The target was a DUF6894 domain-containing protein from Methylobacterium: MLRYFFDVHDSGPQFDDTGTELAGPDEAYAKAKSLLPDIASELIPTGGDQRMFMVLVRDENGHAVYSATLAFAGQRLQR

The starting antibody Fv, numbered sequentially along each chain, was: VH: EVQLVESGGGLVQPGGSLRLSCAASGFDIKFYSMNWVRQAPGKGLEWVGFILSFIARSTTEYSTSVKGRFTISRDNSKNTLYLQMNSLRAEDTAVYYCARLPGLSPKSFWGQGTLVTVSS VL: DIQMTQSPSSLSASVGDRVTITCRASSSVNYLHWYQQKPGKAPKLLIYDASNLKSGVPSRFSGSGSGTDYTLTISSLQPEDFATYYCQQNENFPATFGQGTKLEIK

A model of the two together, with the target as the first chain:
């Protein structure tokens, strides 16, 4: 088991200081991909029309090993 | 499998304090808004308060009925949600649930509840 | 705060009946949910965002509405449907529940 840290960048970085024990890097990549939709569903309804969420995965040595980004751009259309 | 298990309920005198715990498994609560909801005997559901995800800086909010008396906190390393209840009143008697409430996502998880009785 | 008012407060019905429960918000809401609660149990989500049936919920349950007026319909009551039903909004702080509708066997 290895520990991975899932930092989230929304309007600035929010660092994961506890991490999650996972079997290896493939599980960490999968977790990052599953977190993005969940984060978006929590935060987009209460925010503005321009949102970008990045999950940065760090290993226990502090090295970034994966990055995933989800962008939302809404536009109000004229009558 | 997702589980939320509340504990710490019991009998307490008016003016007393209790701390409720909610142990979570199957997901990391730090990424989600977590809520306390209570139900007085024979009554409806009443939202008590929430703590937002660490992405939203763990902001807390409370219903007006408990504000100033109750405090919600989270220990991310233990994956545990807390409700510190101070200056308890008879009207705080209820079953207390911890919950992840739905939004755009259909994900909704509730614990079994823990009973708090405030009585002389 | 957004007040959620359910009608009726209680209802007696027979197995096979069609029933309708309404929920009115004091101002417009976007994300309204319906829960079922049986005695001694936690609430169970039936319908999220007004009309989306949660996985595993029988198709006899349906939801509709928008803005301030929302409806839960059970097309043919079954014995396991006798419970208390709550609507809930949580888009606007604070999250609020309707007072509940108790559905009883006639």
């Amino acid at each position: 088991m290895l520990r991975y840290f899932f930092d989230v960048h929304d309007s600035g970085p929010q660092f994961d200081d506890t991490g999650t024990e996972l079997a290896g890097p493939d599980e960490a990549y999968a977790k990052a991909k599953s977190l993005l939709p969940d984060i978006a569903s929590e935060l987009i309804p209460t925010g503005g029309d321009q949102r970008m969420f990045m999950v940065l995965v760090r290993d226990e040595n502090g090295h970034a090993v994966y990055s995933a980004t989800l962008a939302f751009a809404g536009q109000r259309l004229q009558r | 499998e997702v589980q939320l298990v509340e504990s710490g309920g019991g009998l307490v005198q008016p003016g007393g304090s209790l701390r409720l715990s909610c142990a979570a498994s199957g997901f990391d609560i730090k990424f989600y808004s977590m809520n306390w909801v209570r139900q007085a005997p024979g009554k409806g559901l009443e939202w008590v308060g929430f703590i937002l995800s660490f992405i939203a800086r763990s902001t807390t909010e409370y219903s007006t009925s408990v504000k100033g008396r109750f405090t919600i906190s989270r220990d991310n390393s233990k994956n545990t949600l807390y409700l510190q209840m101070n200056s308890l009143r008879a009207e705080d008697t209820a079953v207390y649930y911890c919950a992840r409430l739905p939004g755009l996502s259909p994900k909704s998880f509730w614990g079994q509840g823990t009973l708090v009785t405030v009585s002389s | 705060d957004i007040q959620m008012t359910q009608s009726p407060s209680s209802l007696s019905a027979s197995v096979g009946d069609r029933v309708t429960i309404t929920c009115r918000a004091s101002s417009s809401v976007n994300y309204l949910h319906w829960y079922q609660q049986k005695p001694g149990k936690a609430p169970k989500l039936l319908i999220y965002d007004a009309s989306n049936l949660k996985s595993g919920v029988p198709s006899r349950f349906s939801g509709s509405g928008s803005g301030t007026d929302y409806t839960l319909t059970i097309s043919s009551l079954q014995p396991e449907d006798f419970a208390t039903y709550y609507c809930q909004q949580n888009e606007n702080f604070p999250a609020t529940f309707g007072q509940g509708t108790k559905l009883e066997i006639k």

All structures and outcomes described here were computed from predicted models of the interface, not measured.

The first variant carried VH K30R+I55M. Lys30, in CDR-H1, formed a salt bridge with target Asp16 and a hydrogen bond to Thr18, while Ile55, in CDR-H2, rested against target Val8, Ile39 and Leu43. The modelled interaction got weaker, so the starting design remained the template for further edits. Arg30 kept the salt bridge and bonded to target Thr20 but lay near target Lys31, possibly causing repulsion. Met55 lost target Leu43, and VH Asp28, Phe31 and Phe54 also gave up contacts.

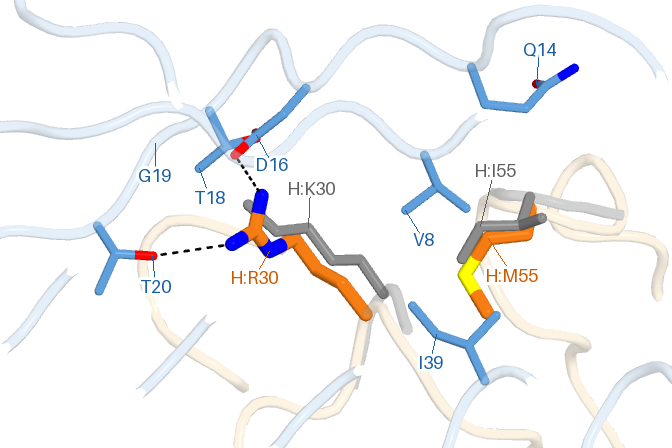
VH K30R+I55M near target Val8, Asp16, Thr20 and Ile39, with old side chains gray, new ones orange and target residues blue. These views use one predicted model apiece and draw its polar contacts as dashes; a bond that most other predictions lack is treated as absent in the text.

In VH D28S+K30Q+S105Q, Lys30 was replaced along with CDR-H1 Asp28, which paired with target Lys31 and hydrogen-bonded to Thr20, and CDR-H3 Ser105, which grazed target Ser41. These edits were expected to hurt. Ser28 and Gln30 made only hydrogen bonds to target Lys31 and Asp16, respectively. Gln105 gained packing and a backbone hydrogen bond with target Ser41, probably too little to offset the lost salt bridges.

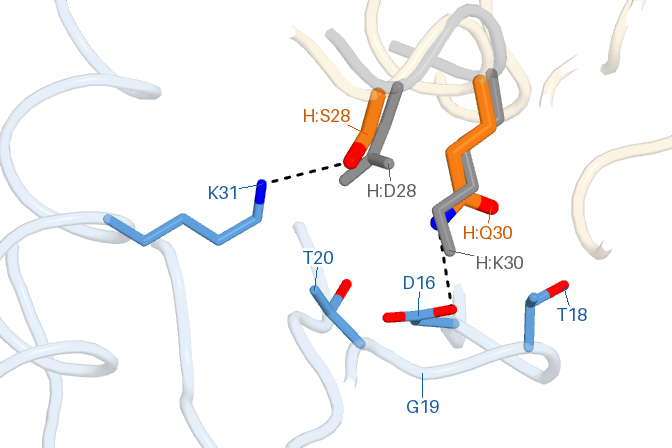
VH D28S+K30Q beside target Asp16, Thr20 and Lys31.

VH D28L+I55V+A56V altered Asp28, the partner of target Thr20 and Lys31, Ile55 on the hydrophobic patch around target Val8, and Ala56, which brushed target Leu43. The modelled interaction became much weaker, and the antibody could not be placed reliably. Leucine cannot reproduce aspartate's polar bonds, which may have contributed.

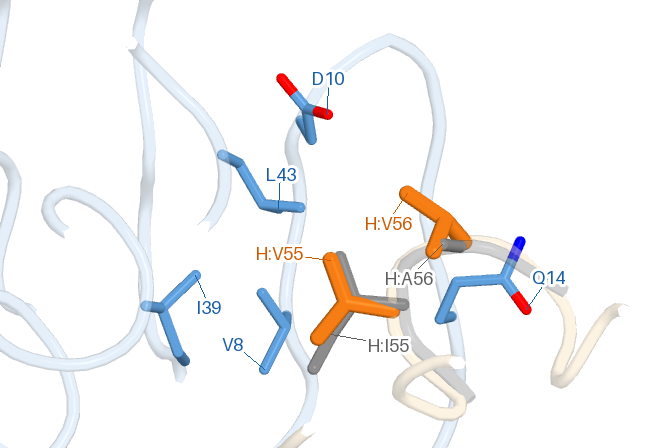
VH I55V+A56V with target Val8, Ile39 and Leu43.

The variant VH K30R+I55W+R57T changed the lysine facing target Asp16, the isoleucine on the hydrophobic patch, and CDR-H2 Arg57, which just reached target Gln14. It was expected to hurt considerably. No dependable binding mode emerged. Tryptophan may be too bulky for the patch, although it was not tested alone.

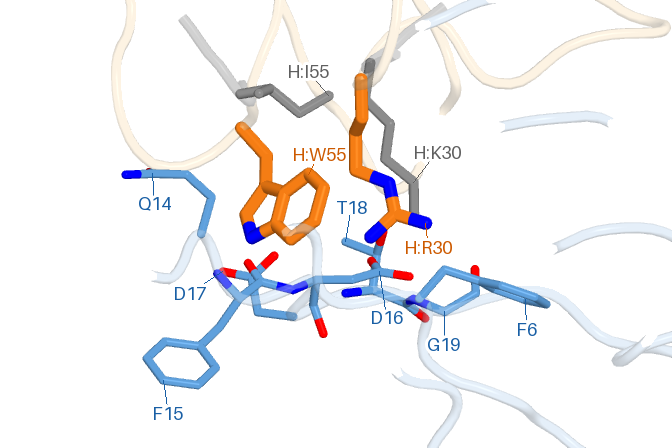
VH K30R+I55W laid onto the template's pose, near target Phe6, Gln14 and Asp16.

VH I55M+S105N replaced Ile55, against target Val8, Ile39 and Leu43, and Ser105, at the edge of target Ser41. The modelled interaction stayed about the same, and the template was kept. Met55 retained the patch and added target Gln14. Asn105 hydrogen-bonded to target Asp38 and made a backbone hydrogen bond with Ser41, but VH Lys107 lost its salt bridge to Asp38. The gains and the loss may have cancelled.

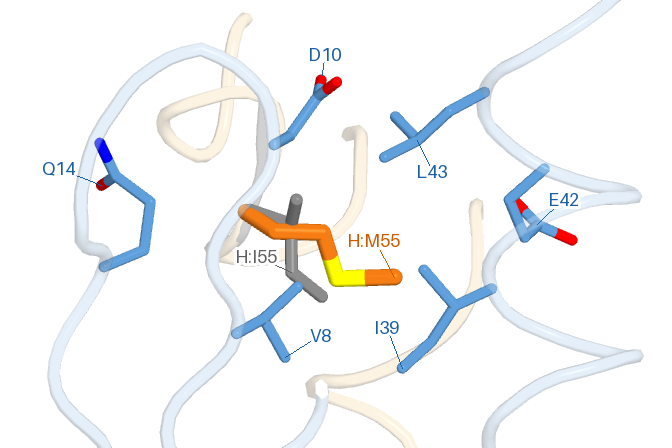
VH I55M among target Val8, Gln14, Ile39 and Leu43.

Next came VH F31Y+I55L+K107H. Phe31, in CDR-H1, lay against target Phe6 and Leu35, Ile55 covered the hydrophobic patch, and CDR-H3 Lys107 paired with target Asp38. A far weaker modelled interaction resulted, with no trustworthy arrangement of the complex. A hydroxyl among nonpolar residues and a mostly neutral histidine in place of lysine were both plausible costs.

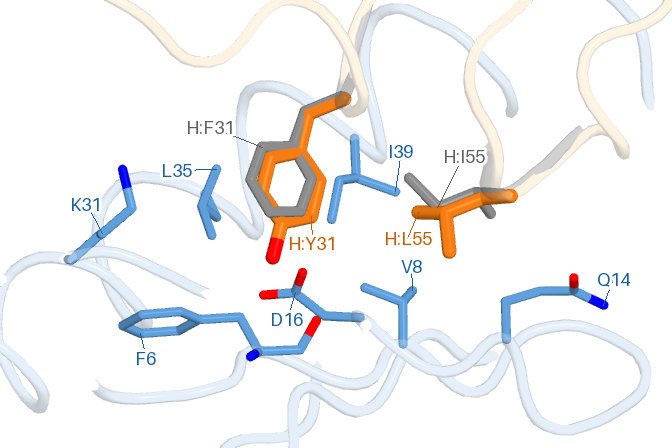
VH F31Y+I55L laid onto the template's pose, with target Phe6, Val8, Leu35 and Ile39.

VH D28W+F31L+S105D changed the residues that met target Thr20 and Lys31, Phe6 and Leu35, and, lightly, Ser41. The combination was expected to hurt badly. Its position on the target was too uncertain to assign contacts. Possible causes included the lost charge pair, a smaller side chain at VH position 31 and a new acid near target Asp38.

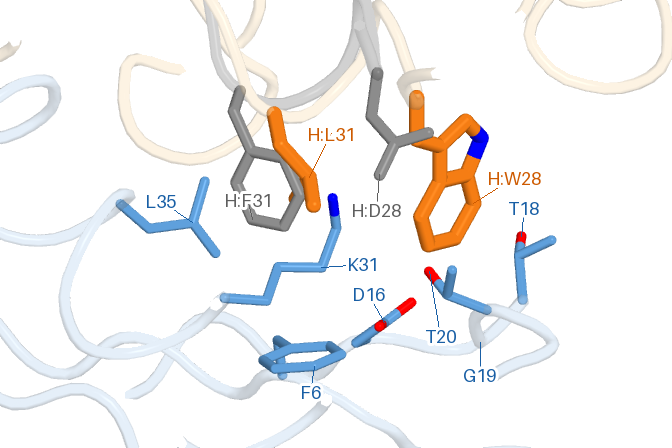
VH D28W+F31L with target Phe6, Thr20, Lys31 and Leu35.

VH K30R+S33T lay entirely within CDR-H1, where Lys30 engaged target Asp16 and Thr18, and Ser33 made backbone and side-chain hydrogen bonds to target Glu42. The modelled interaction got stronger, and this variant became the template. Thr33 preserved the bonds to Glu42. Arg30 kept the salt bridge, packed against target Thr18, and hydrogen-bonded to Thr20 and the Gly19 backbone. Its broad guanidinium group probably suited this loop, here without the close approach to target Lys31 seen in K30R+I55M, but the gain could not be assigned to either edit alone.

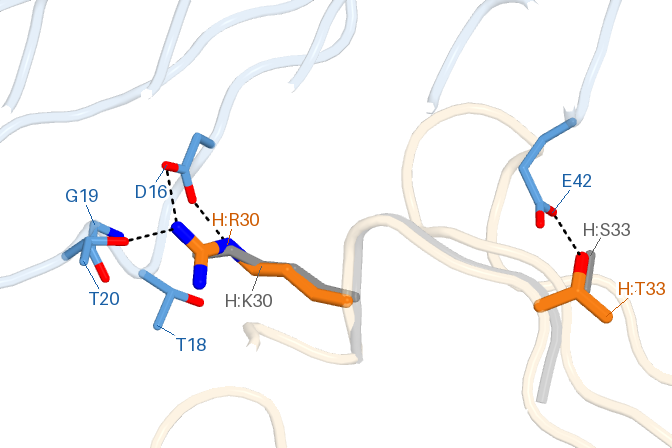
VH K30R+S33T beside target Asp16, Gly19, Thr20 and Glu42.

VH R30V+Y32R replaced that loop-binding arginine together with Tyr32, which packed against target Asp38 and hydrogen-bonded to it. The modelled interaction weakened sharply, leaving the binding mode unresolved. Valine's inability to form arginine's polar network was a likely factor, as was removal of the tyrosine ring.

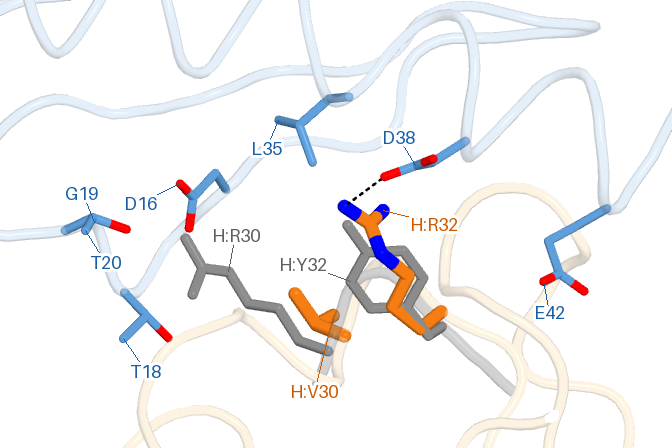
VH R30V+Y32R with target Asp16, Thr20 and Asp38.

In VH Y32A+I55V+L104Y, the edits fell on Tyr32 at target Asp38, Ile55, now touching target Val8 and Ile39, and CDR-H3 Leu104, which sat against target Ser41 and Pro45. They were expected to hurt greatly, and no reliable complex was obtained. Alanine could not supply tyrosine's contacts, and a ring at position 104 may have fitted the target helix poorly.

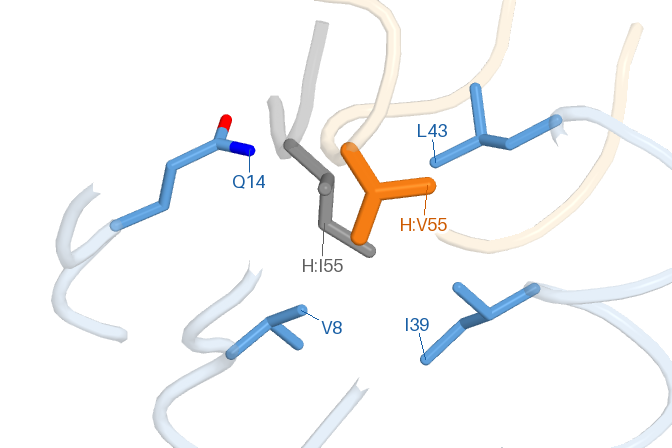
VH I55V near target Val8, Ile39 and Leu43.

VH D28W+K107G exchanged the salt-bridge partners of target Lys31 and Asp38. The modelled interaction was far weaker, and the antibody's placement became uncertain. Lost charge complementarity was a reasonable explanation, perhaps compounded by tryptophan's bulk.

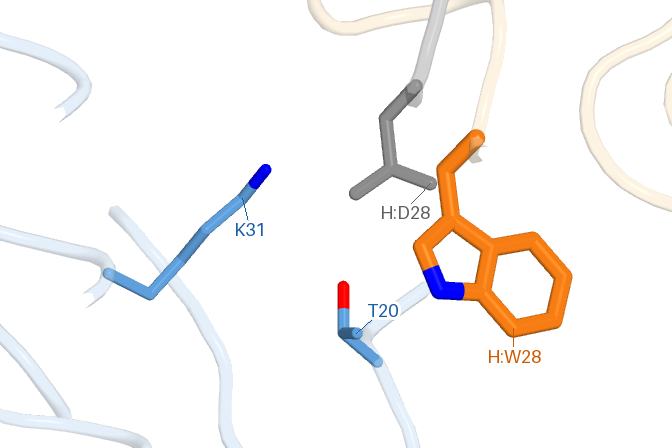
VH D28W beside target Thr20 and Lys31.

VH L104R+S105P changed adjacent CDR-H3 residues: Leu104, on target Ser41 and Pro45, and Ser105, in slight contact with Ser41. The pair was expected to hurt severely. The antibody adopted a different pose, with Arg104 against target Phe5 and making backbone hydrogen bonds with Asp17 and Arg58, while Pro105 only skimmed the surface. A charge at a packing site and a constrained backbone may have disfavored the original arrangement.

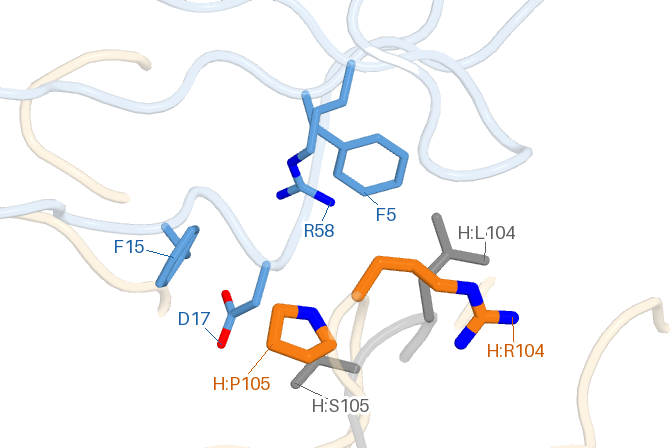
VH L104R+S105P near target Phe5, Asp17 and Arg58, with the template laid onto the variant's pose.

Within CDR-H2, VH I55V+R57G shortened Ile55, which contacted target Val8 and Ile39, and Arg57, which grazed target Gln14. The edits were expected to help and were carried into the template. Val55 touched only target Val8, and Gly57 made no persistent contact, so the contacts did not explain the gain. The result did suggest that valine alone had not caused the earlier losses involving I55V.

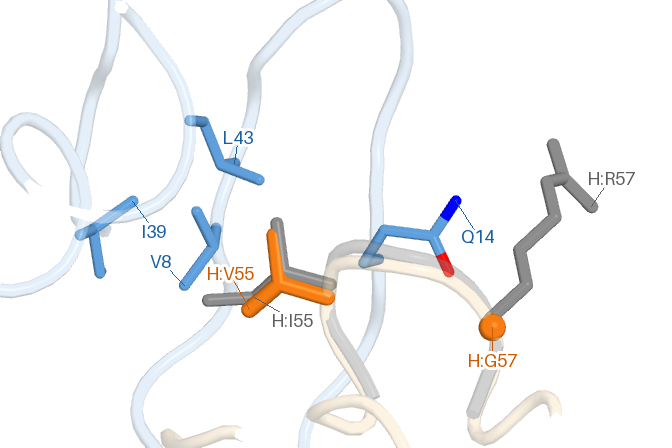
VH I55V+R57G with target Val8, Gln14 and Ile39.

VH S53P+S105N replaced CDR-H2 Ser53, which had no stable target contact, and Ser105, which brushed target Ser41. This gave a weaker modelled interaction, and the template stood. Pro53 packed against target Glu42 and Asn105 bonded to target Asp38, while VH Lys107 lost Asp38 and VL Tyr31 lost target Pro45. Proline may have strained its loop, but its effect was not isolated.

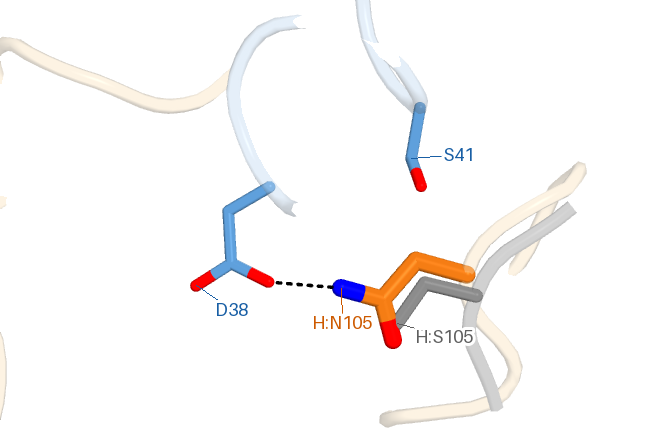
VH S105N beside target Asp38 and Ser41.

Another variant combined VH V55M+S105N with VL P94L. VH Val55 touched target Val8, VH Ser105 skimmed target Ser41, and VL Pro94, in CDR-L3, had no lasting contact. The modelled interaction grew stronger, and all the edits were kept. Met55 spread across target Val8, Gln14, Ile39, Glu42 and Leu43. Asn105 again took over target Asp38 from VH Lys107, and VL Leu94 made no consistent contact. VH Leu104 gained target Ile44 and VL Phe93 gained target Thr46, although VL Tyr31 lost Pro45. Broader packing was the likely benefit, but Met55 and Asn105 had also appeared in neutral and unfavorable variants, suggesting that their value depended on context.

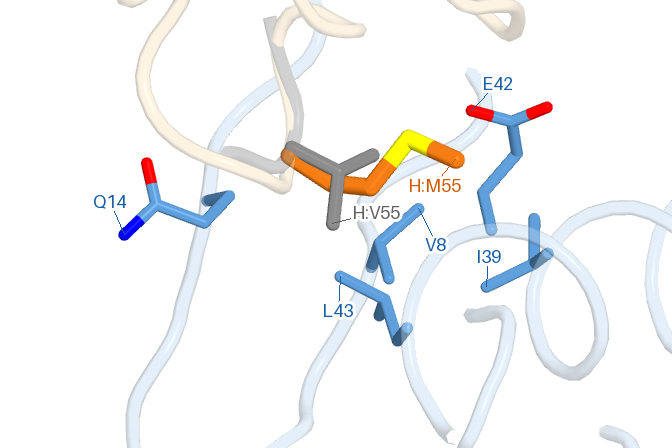
VH V55M among target Val8, Gln14, Ile39, Glu42 and Leu43.

The best design overall was VH K30R+S33T+I55M+R57G+S105N with VL P94L, whose modelled interaction was far stronger than that of the starting design: VH: EVQLVESGGGLVQPGGSLRLSCAASGFDIRFYTMNWVRQAPGKGLEWVGFILSFMAGSTTEYSTSVKGRFTISRDNSKNTLYLQMNSLRAEDTAVYYCARLPGLNPKSFWGQGTLVTVSS VL: DIQMTQSPSSLSASVGDRVTITCRASSSVNYLHWYQQKPGKAPKLLIYDASNLKSGVPSRFSGSGSGTDYTLTISSLQPEDFATYYCQQNENFLATFGQGTKLEIK

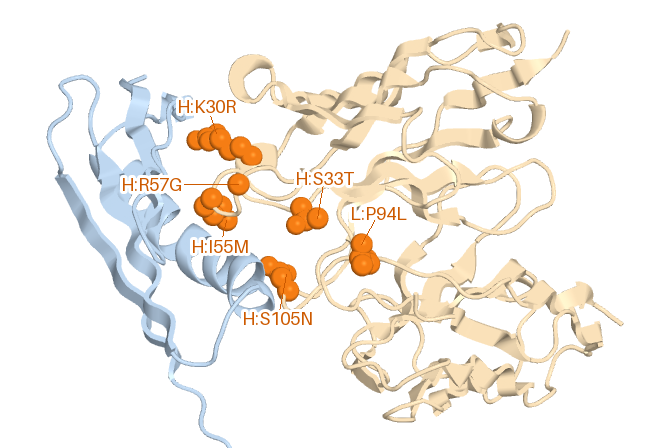
The final complex, with the target pale blue, the antibody pale orange and side chains differing from the start as orange spheres.

For this target, the predictions favored a CDR-H1 with complementary charges: an acid at VH 28 for target Lys31, and a long basic residue at VH 30 for target Asp16 and its loop. The best design also used VH Phe31 against target Phe6, Leu35 and Ile39, VH Tyr32 at target Asp38, and a small hydroxyl side chain at VH 33 for target Glu42. Hydrophobic packing came from VH Phe54 and a flexible aliphatic residue at VH 55 around target Val8, and from VH Leu104 and VL Phe93 around target Pro45. Target Asp38 accepted either a salt bridge from VH Lys107 or a hydrogen bond from VH Asn105.

The predictions disfavored variants that removed the charge at VH 28 or 30, replaced VH Phe31, Tyr32 or Leu104, put tryptophan at VH 55, or introduced proline at VH 53 or 105. Variants replacing VH Lys107 also fared poorly. Because every variant combined edits, these preferences were inferred from combinations and not established for single positions.